# Mutating an antibody Fv against a Luteitalea DUF192 protein

The target is a DUF192 domain-containing protein from an unclassified Luteitalea, possibly a single domain of the full protein.

Target sequence: MTPARRTRVRGPGGALVGEVVEARTAWGRMVGLLAHTSLPVGEGLLLAPAWSIHTWFMRIPIDVVFLDGEDRVLRVFPALPAWRLVSGTRQARTVLEFGAGTLARTPLTVGDQVTFER

Starting Fv: VH: EVQLVESGPALVKPTQTLTLTCSFSGFSLDSYYSMDSWIRQPPGKALEWLALILTAYGDEYITYSSSLKTRLTISKDTSKSQVVLTMTNMDPVDTATYYCARMGDEDEIWYAVLGLWGRGTLVTVSS VL: QPVLTQPPSASGTPGQRVTISCSGSSSKIGRRDVSWYQQVPGTAPKLLIYGNNKRRSGVPDRFSGSKSATSASLAISGLQSEDEADYYCAALDDSRGVYHVFGGGTKLTVL

Co-folded model of the target and the binder:
Amino acid sequence: MTPARRTRVRGPGGALVGEVVEARTAWGRMVGLLAHTSLPVGEGLLLAPAWSIHTWFMRIPIDVVFLDGEDRVLRVFPALPAWRLVSGTRQARTVLEFGAGTLARTPLTVGDQVTFER
Amino acid sequence: EVQLVESGPALVKPTQTLTLTCSFSGFSLDSYYSMDSWIRQPPGKALEWLALILTAYGDEYITYSSSLKTRLTISKDTSKSQVVLTMTNMDPVDTATYYCARMGDEDEIWYAVLGLWGRGTLVTVSS
Amino acid sequence: QPVLTQPPSASGTPGQRVTISCSGSSSKIGRRDVSWYQQVPGTAPKLLIYGNNKRRSGVPDRFSGSKSATSASLAISGLQSEDEADYYCAALDDSRGVYHVFGGGTKLTVL
């Protein structure tokens, strides 16, 4: 049994935003959302490829970040409530989803470069 | 721009089954995500929600008005860009204008609201 | 079936501010977003306010919305004759399945 891949997400200046588990397919993205009915600050999901997401049936808000193909921040939706659908634009390639409050602790803004570490 | 048009019979006899079709025109890439609803309004009366269908990547979630659940069926045919409502055992009290509506987006955040409406189709149930 | 309660009618003269209320239990309104629809007689409803207080594109800023735990309000300032219509509040209820809940509607007359 292989443990889930964990990836650290860093923003400008190397600030640790959080850790994410990668979803490798569209189906892995759906399973990941169903498995997380509680999402702590600093923990989340990486969805790729992805350019839109929904929070239908969610019981808690989440922090959402859209990245382009060079891992620059395109859009940020802090504390996105349940029953929303959001898009990152045509340039979006990756979505990060974190427990609400993650971006309040460690902000990301449009244009910021994100880096990933194993 | 996406437009919605309801079609179906204008006159139905009591006990018959009503079939209404909502046709979507104008292209959008909503085959991945959509929320579609049927709503009716008896003449001079309030709006009454009937049914919805949520679609996400070929998965569907369907709900009906609790008082009408046994009489209603909603379905979606993505290849035809249509949402269909059937309502069995029609009665004169079911005389109403029937609307279809779709979740619409004029913001970067799409809310679960009825942003797009058809013009409505009047269905009269008579003896 | 659950309902949201609105006054059946409201009125005002041109230039006045009118407020239309929408009340329900906290399970119907509470943390749920409230939306408002305008229906001019003989036409389909159209979305006016969503997310409690956000105006749809093309809606004049004299329309505004607000919400508390058990009620929501639509306010119309600088009332104009074309504002004469029926107004409905609505919410998405996800407590026992997912469905829309509409208020009973308020007929606004501009005197």

The site spans target strands bearing H54, R75, F77 and R84 through S87, and loops bearing W56, F57 and W83. Numbering is sequential along each chain, and binder residues are labelled VH or VL. All structures and binding effects here are model predictions, not experimental findings. Each variant is compared with the parent sequence, the best design up to that point.

## VH Y57->D and VL D33->E

VH Y57 in CDR-H2 grazes target R29, and VL D33 in CDR-L1 forms a salt bridge with target R84. If we introduce both mutations, we see tighter predicted binding, and this variant becomes the parent sequence.

VH D57 brushes target W27, while the longer VL E33 keeps the salt bridge. Better reach toward the arginine may help, but neither mutation is tested alone.

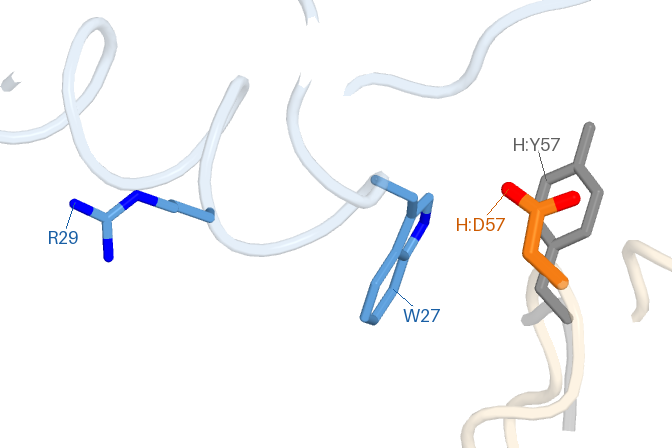
VH Y57->D near target W27 and R29, with the old side chain gray, the new one orange and target residues blue. In every panel, a dashed line is a polar contact in that particular model; some don't hold up in repeat predictions, and the text doesn't count them.

## VH L54->F and VH A56->I

In CDR-H2, VH L54 rests against target W56, F57 and W83, and VH A56 against target W27 and W56. Adding these mutations should make binding much weaker.

No reliable pose emerges. Both side chains grow, which may overcrowd this aromatic patch.

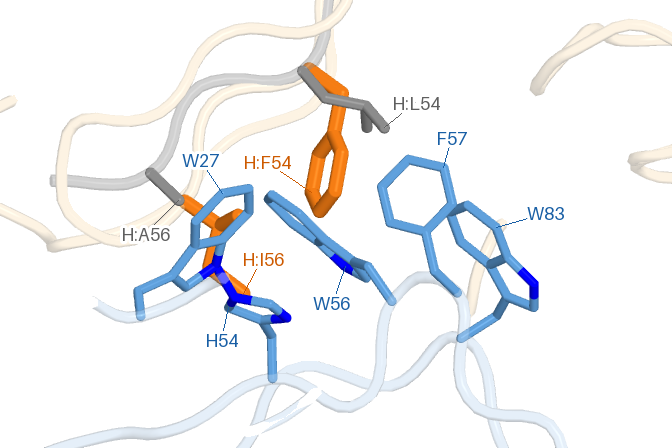
VH L54->F and A56->I overlaid on the parent pose, with target W27, H54, W56, F57 and W83.

## VH D30->Y and VH Y111->E

VH D30 in CDR-H1 hydrogen-bonds to target S52, and VH Y111 in CDR-H3 lies against target R84. This variant is predicted to be a worse binder than the parent sequence.

VH Y30 trades the hydrogen bond for contact with target L85. VH E111 adds a salt bridge to target R84, which may offer little when VL E33 already pairs with that charge.

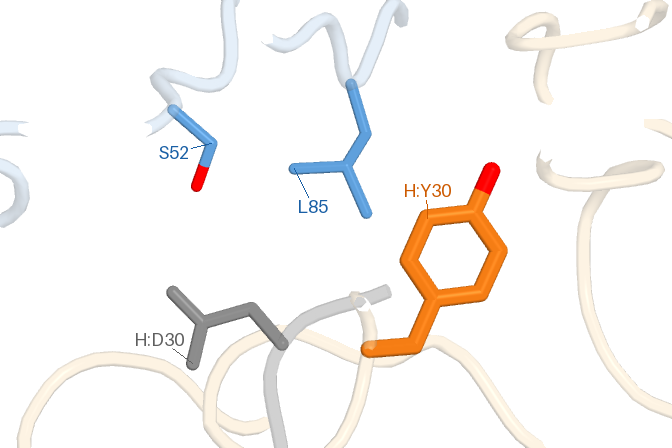
VH D30->Y with target S52 and L85.

## VH D30->E and VH L54->V

VH D30, the partner of target S52, lengthens, while VH L54 shortens within the aromatic patch. For this variant, the predicted affinity declines.

VH E30 only skims target S87. VH V54 keeps target W56 but loses F57 and W83. Although VH A56 gains target H54, the lost packing or hydrogen bond probably matters more.

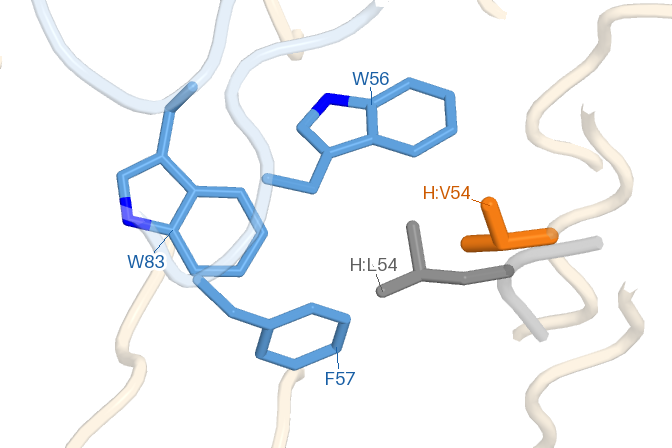
VH L54->V with target W56, F57 and W83.

## VH S34->Y, VH D57->I and VH D59->P

VH S34 in CDR-H1 grazes target W56. In CDR-H2, VH D57 brushes target W27 and VH D59 rests against it. If we introduce all three mutations, modelled binding becomes far looser.

The binder has no dependable placement. Tyrosine may not fit in the serine's space, or proline may distort the loop.

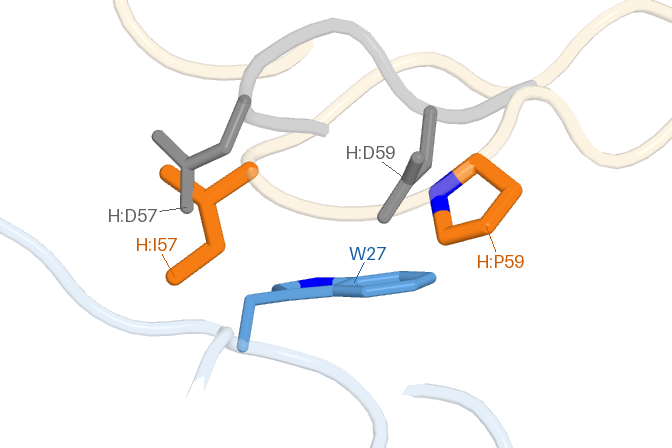
VH D57->I and D59->P overlaid on the parent pose, with target W27.

## VH Y61->I and VH M103->Y

VH Y61 in CDR-H2 contacts target F57, and VH M103 in CDR-H3 contacts target W56. Adding this pair is expected to weaken binding greatly.

VH I61 still meets target F57, but VH Y103 has no stable target contact. The pose shifts and VH D30 loses its hydrogen bond. A rigid ring may be unable to follow flexible methionine's path to target W56.

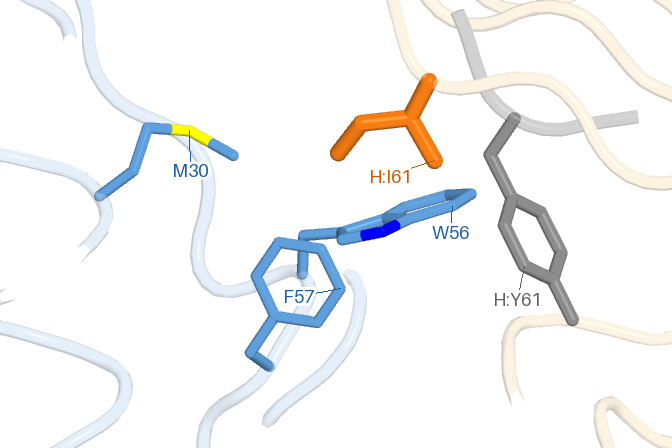
VH Y61->I with target M30, W56 and F57.

## VH S34->Y and VL D94->G

VH S34 lightly touches target W56, while VL D94 in CDR-L3 both hydrogen-bonds to and lies against target W83. The model makes this variant a far worse binder than the parent sequence.

The pose is unresolved. Glycine removes the side chain facing target W83, but VH S34->Y also appeared in an earlier unplaced variant, so either could be responsible.

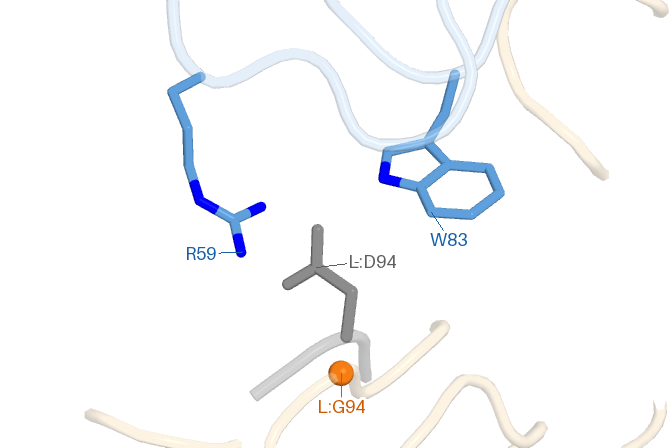
VL D94->G overlaid on the parent pose, with target R59 and W83.

## VH Y32->S, VH D57->Y and VL V98->I

VH Y32 in CDR-H1 has no lasting target contact, VH D57 brushes target W27, and VL V98 in CDR-L3 meets target F57 and W83. For this variant, the computed affinity falls sharply.

VH S32 stays out of contact, the restored VH Y57 grazes target S52, and VL I98 keeps both aromatic partners. These contacts do not explain the drop.

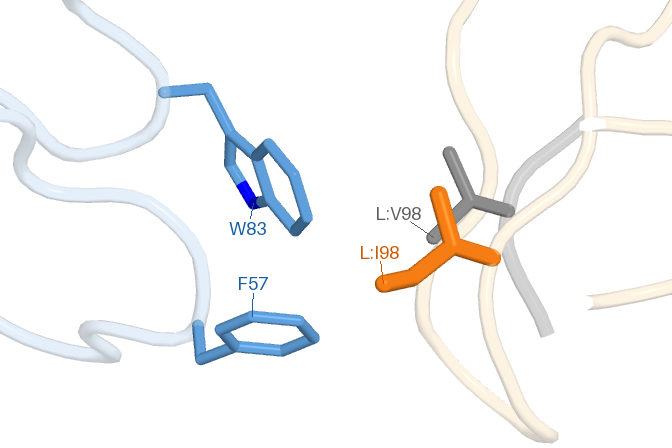
VL V98->I with target F57 and W83.

## VH S34->T and VH Y111->H

VH S34 sits at the edge of target W56, and VH Y111 lies against target R84. If we introduce these mutations, we see much looser predicted binding.

No trustworthy pose results. Every variant enlarging VH S34 has behaved this way, suggesting limited room there, though other mutations always accompany it.

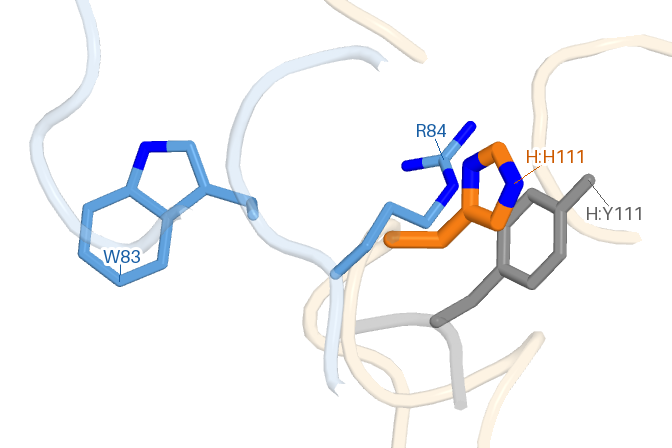
VH Y111->H overlaid on the parent pose, with target W83 and R84.

## VH A56->E and VH I109->V

VH A56 contacts target W27 and W56, and VH I109 in CDR-H3 contacts target F77 and V86. Adding these mutations should leave binding about the same, so the parent sequence stays.

VH E56 lies against target H54 and hydrogen-bonds to it, while VH D30 loses its bond to target S52; these changes may cancel. VH V109 keeps both hydrophobic partners and also meets target R84.

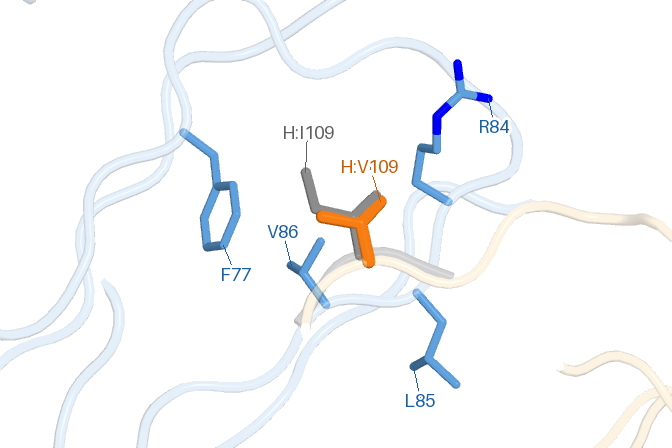
VH I109->V with target F77, R84, L85 and V86.

## VH Y33->G and VH Y61->H

VH Y33 in CDR-H1 rests on target H54 and L85, and VH Y61 on target F57. This variant is predicted to bind better than the parent sequence and replaces it.

VH G33 only skims target L85, and VH H61 keeps a ring against target F57. VH Y32 now reaches target S52 and VH A56 reaches target H54, while VH D30 loses its hydrogen bond. Removing the bulky tyrosine may let neighboring residues settle closer, though the histidine could also contribute.

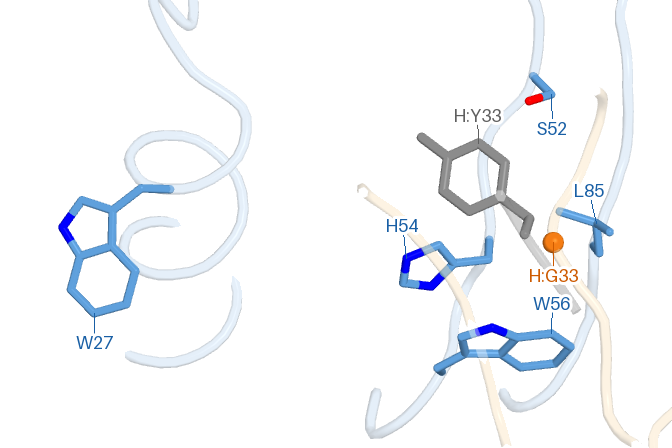
VH Y33->G with target W27, S52, H54, W56 and L85.

## VH Y32->G and VH A112->D

VH Y32 now contacts target S52 and S87, and VH A112 in CDR-H3 sits against target W83. For this variant, the predicted affinity declines steeply.

The model cannot place the binder with confidence. Burying a charge against tryptophan is probably costly, and consecutive glycines may leave CDR-H1 too flexible.

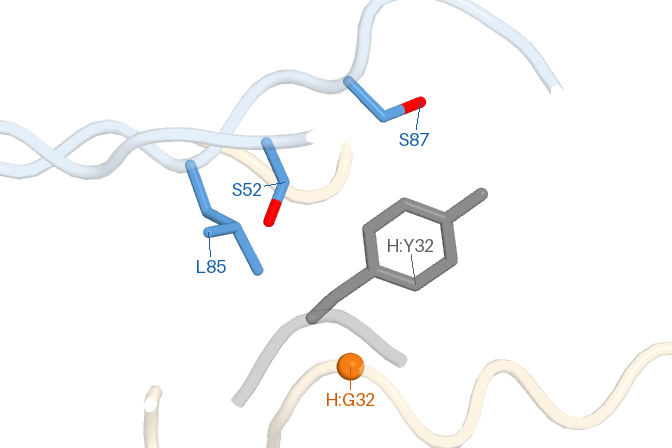
VH Y32->G overlaid on the parent pose, with target S52, L85 and S87.

## VH Y32->L, VH D105->E and VL V34->I

VH Y32 lies against target S52 and S87. Neither VH D105 in CDR-H3 nor VL V34 in CDR-L1 holds a target contact. If we introduce all three mutations, modelled binding tightens, and they carry forward into the parent sequence.

VH L32 meets target L85, a hydrophobic match that plausibly explains the gain. The other two positions remain out of contact, but could act indirectly.

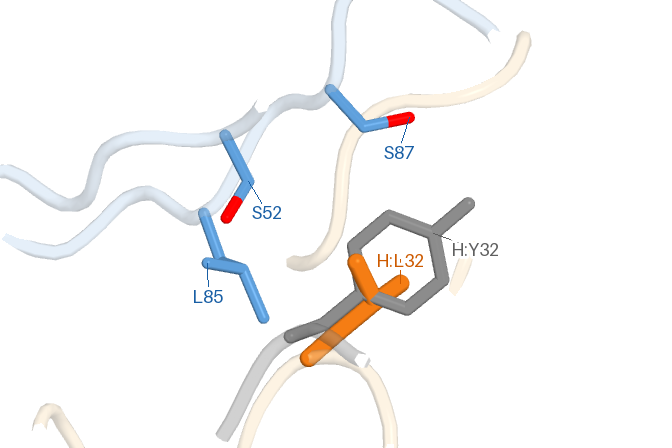
VH Y32->L with target S52, L85 and S87.

## VH L54->P and VH I109->T

In this parent sequence, VH L54 contacts target W56 and F57, and VH I109 contacts target F77, R84 and V86. Adding these mutations should make binding far weaker.

No convincing pose is found. Proline may disrupt the backbone, and threonine resembles valine in shape but brings a hydroxyl to a largely hydrophobic patch.

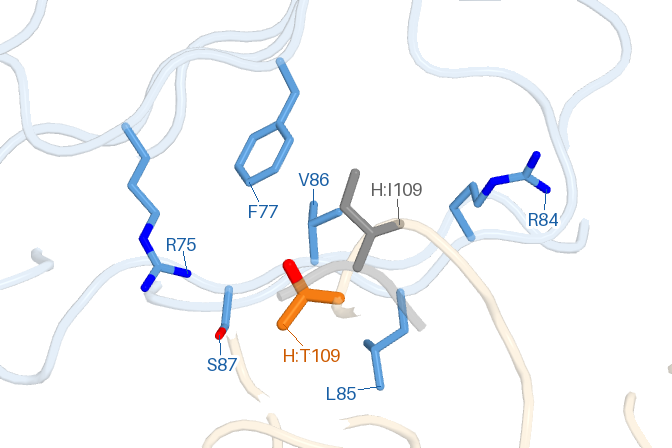
VH I109->T with target R75, F77, R84, L85, V86 and S87.

## VH I109->V and VH Y111->S

Both CDR-H3 residues touch target R84, and VH I109 also meets target F77 and V86. This variant is predicted to be about as good a binder as the parent sequence, which is retained.

VH V109 keeps the same partners. VH S111 stays against target R84 and hydrogen-bonds to it, and VH A112 gains a backbone hydrogen bond with target W83. These bonds may compensate for the missing ring.

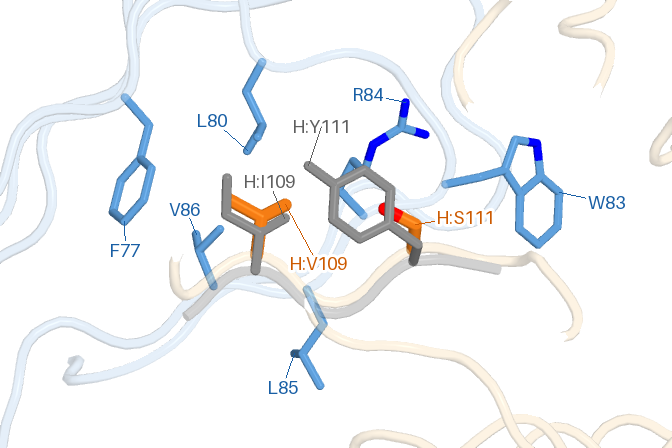
VH I109->V and Y111->S with target F77, L80, W83, R84, L85 and V86.

## VH L54->M and VH Y111->G

VH L54 rests on target W56 and F57, and VH Y111 on target R84. For this variant, the computed affinity drops markedly.

VH M54 adds contact with target W83, and VH A56 with target W56, but VH G111 only brushes target W83 and R84. VH M35 and A112 lose target W83, and VH D57 loses a hydrogen bond to target H54. Glycine may loosen CDR-H3, or methionine may displace its neighbors.

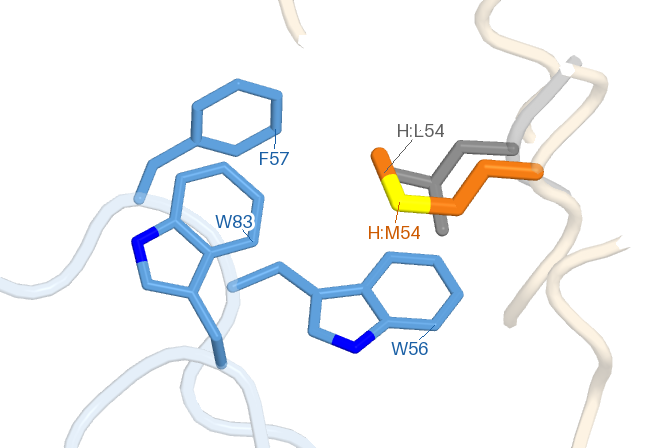
VH L54->M with target W56, F57 and W83.

## The resulting design

The best design carries VH Y32->L, Y33->G, Y57->D, Y61->H and D105->E, plus VL D33->E and V34->I. It is predicted to bind far better than the starting Fv, with moderate confidence in the modelled interface.

Final Fv: VH: EVQLVESGPALVKPTQTLTLTCSFSGFSLDSLGSMDSWIRQPPGKALEWLALILTADGDEHITYSSSLKTRLTISKDTSKSQVVLTMTNMDPVDTATYYCARMGEEDEIWYAVLGLWGRGTLVTVSS VL: QPVLTQPPSASGTPGQRVTISCSGSSSKIGRREISWYQQVPGTAPKLLIYGNNKRRSGVPDRFSGSKSATSASLAISGLQSEDEADYYCAALDDSRGVYHVFGGGTKLTVL

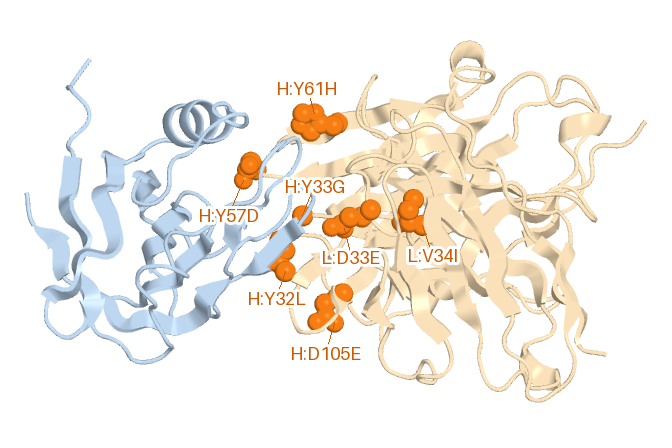
The whole final complex, with the target pale blue, the binder pale orange and side chains that differ from the start as orange spheres.

## What this target wants

The predictions favor close, mostly nonpolar packing around the target's aromatic loops. VH M35 and A112, with VL L92, D94 and V98, surround target W83, and VL D94 supplies a hydrogen bond. VH L54 and M103 cover target W56, while VH L54 and the ring of VH H61 meet target F57.

Along the strands, they favor isoleucine or valine at VH 109 against target F77 and V86, and leucine at VH 32, next to glycine at VH 33, against target L85. The VH W110 backbone hydrogen-bonds to target L85, and VH D57 bonds to target H54. Acidic VH E108 and VL E33 pair with target R75 and R84, respectively. Tyrosine or a hydrogen-bonding serine at VH 111 also suits target R84.

The predictions argue against enlarging VH S34, replacing VH L54, putting a ring at VH 103, adding polarity at VH 109 or charge at VH 112, and using glycine at VH 111 or VL 94. Each caution rests on variants with several mutations, so individual effects remain inferred.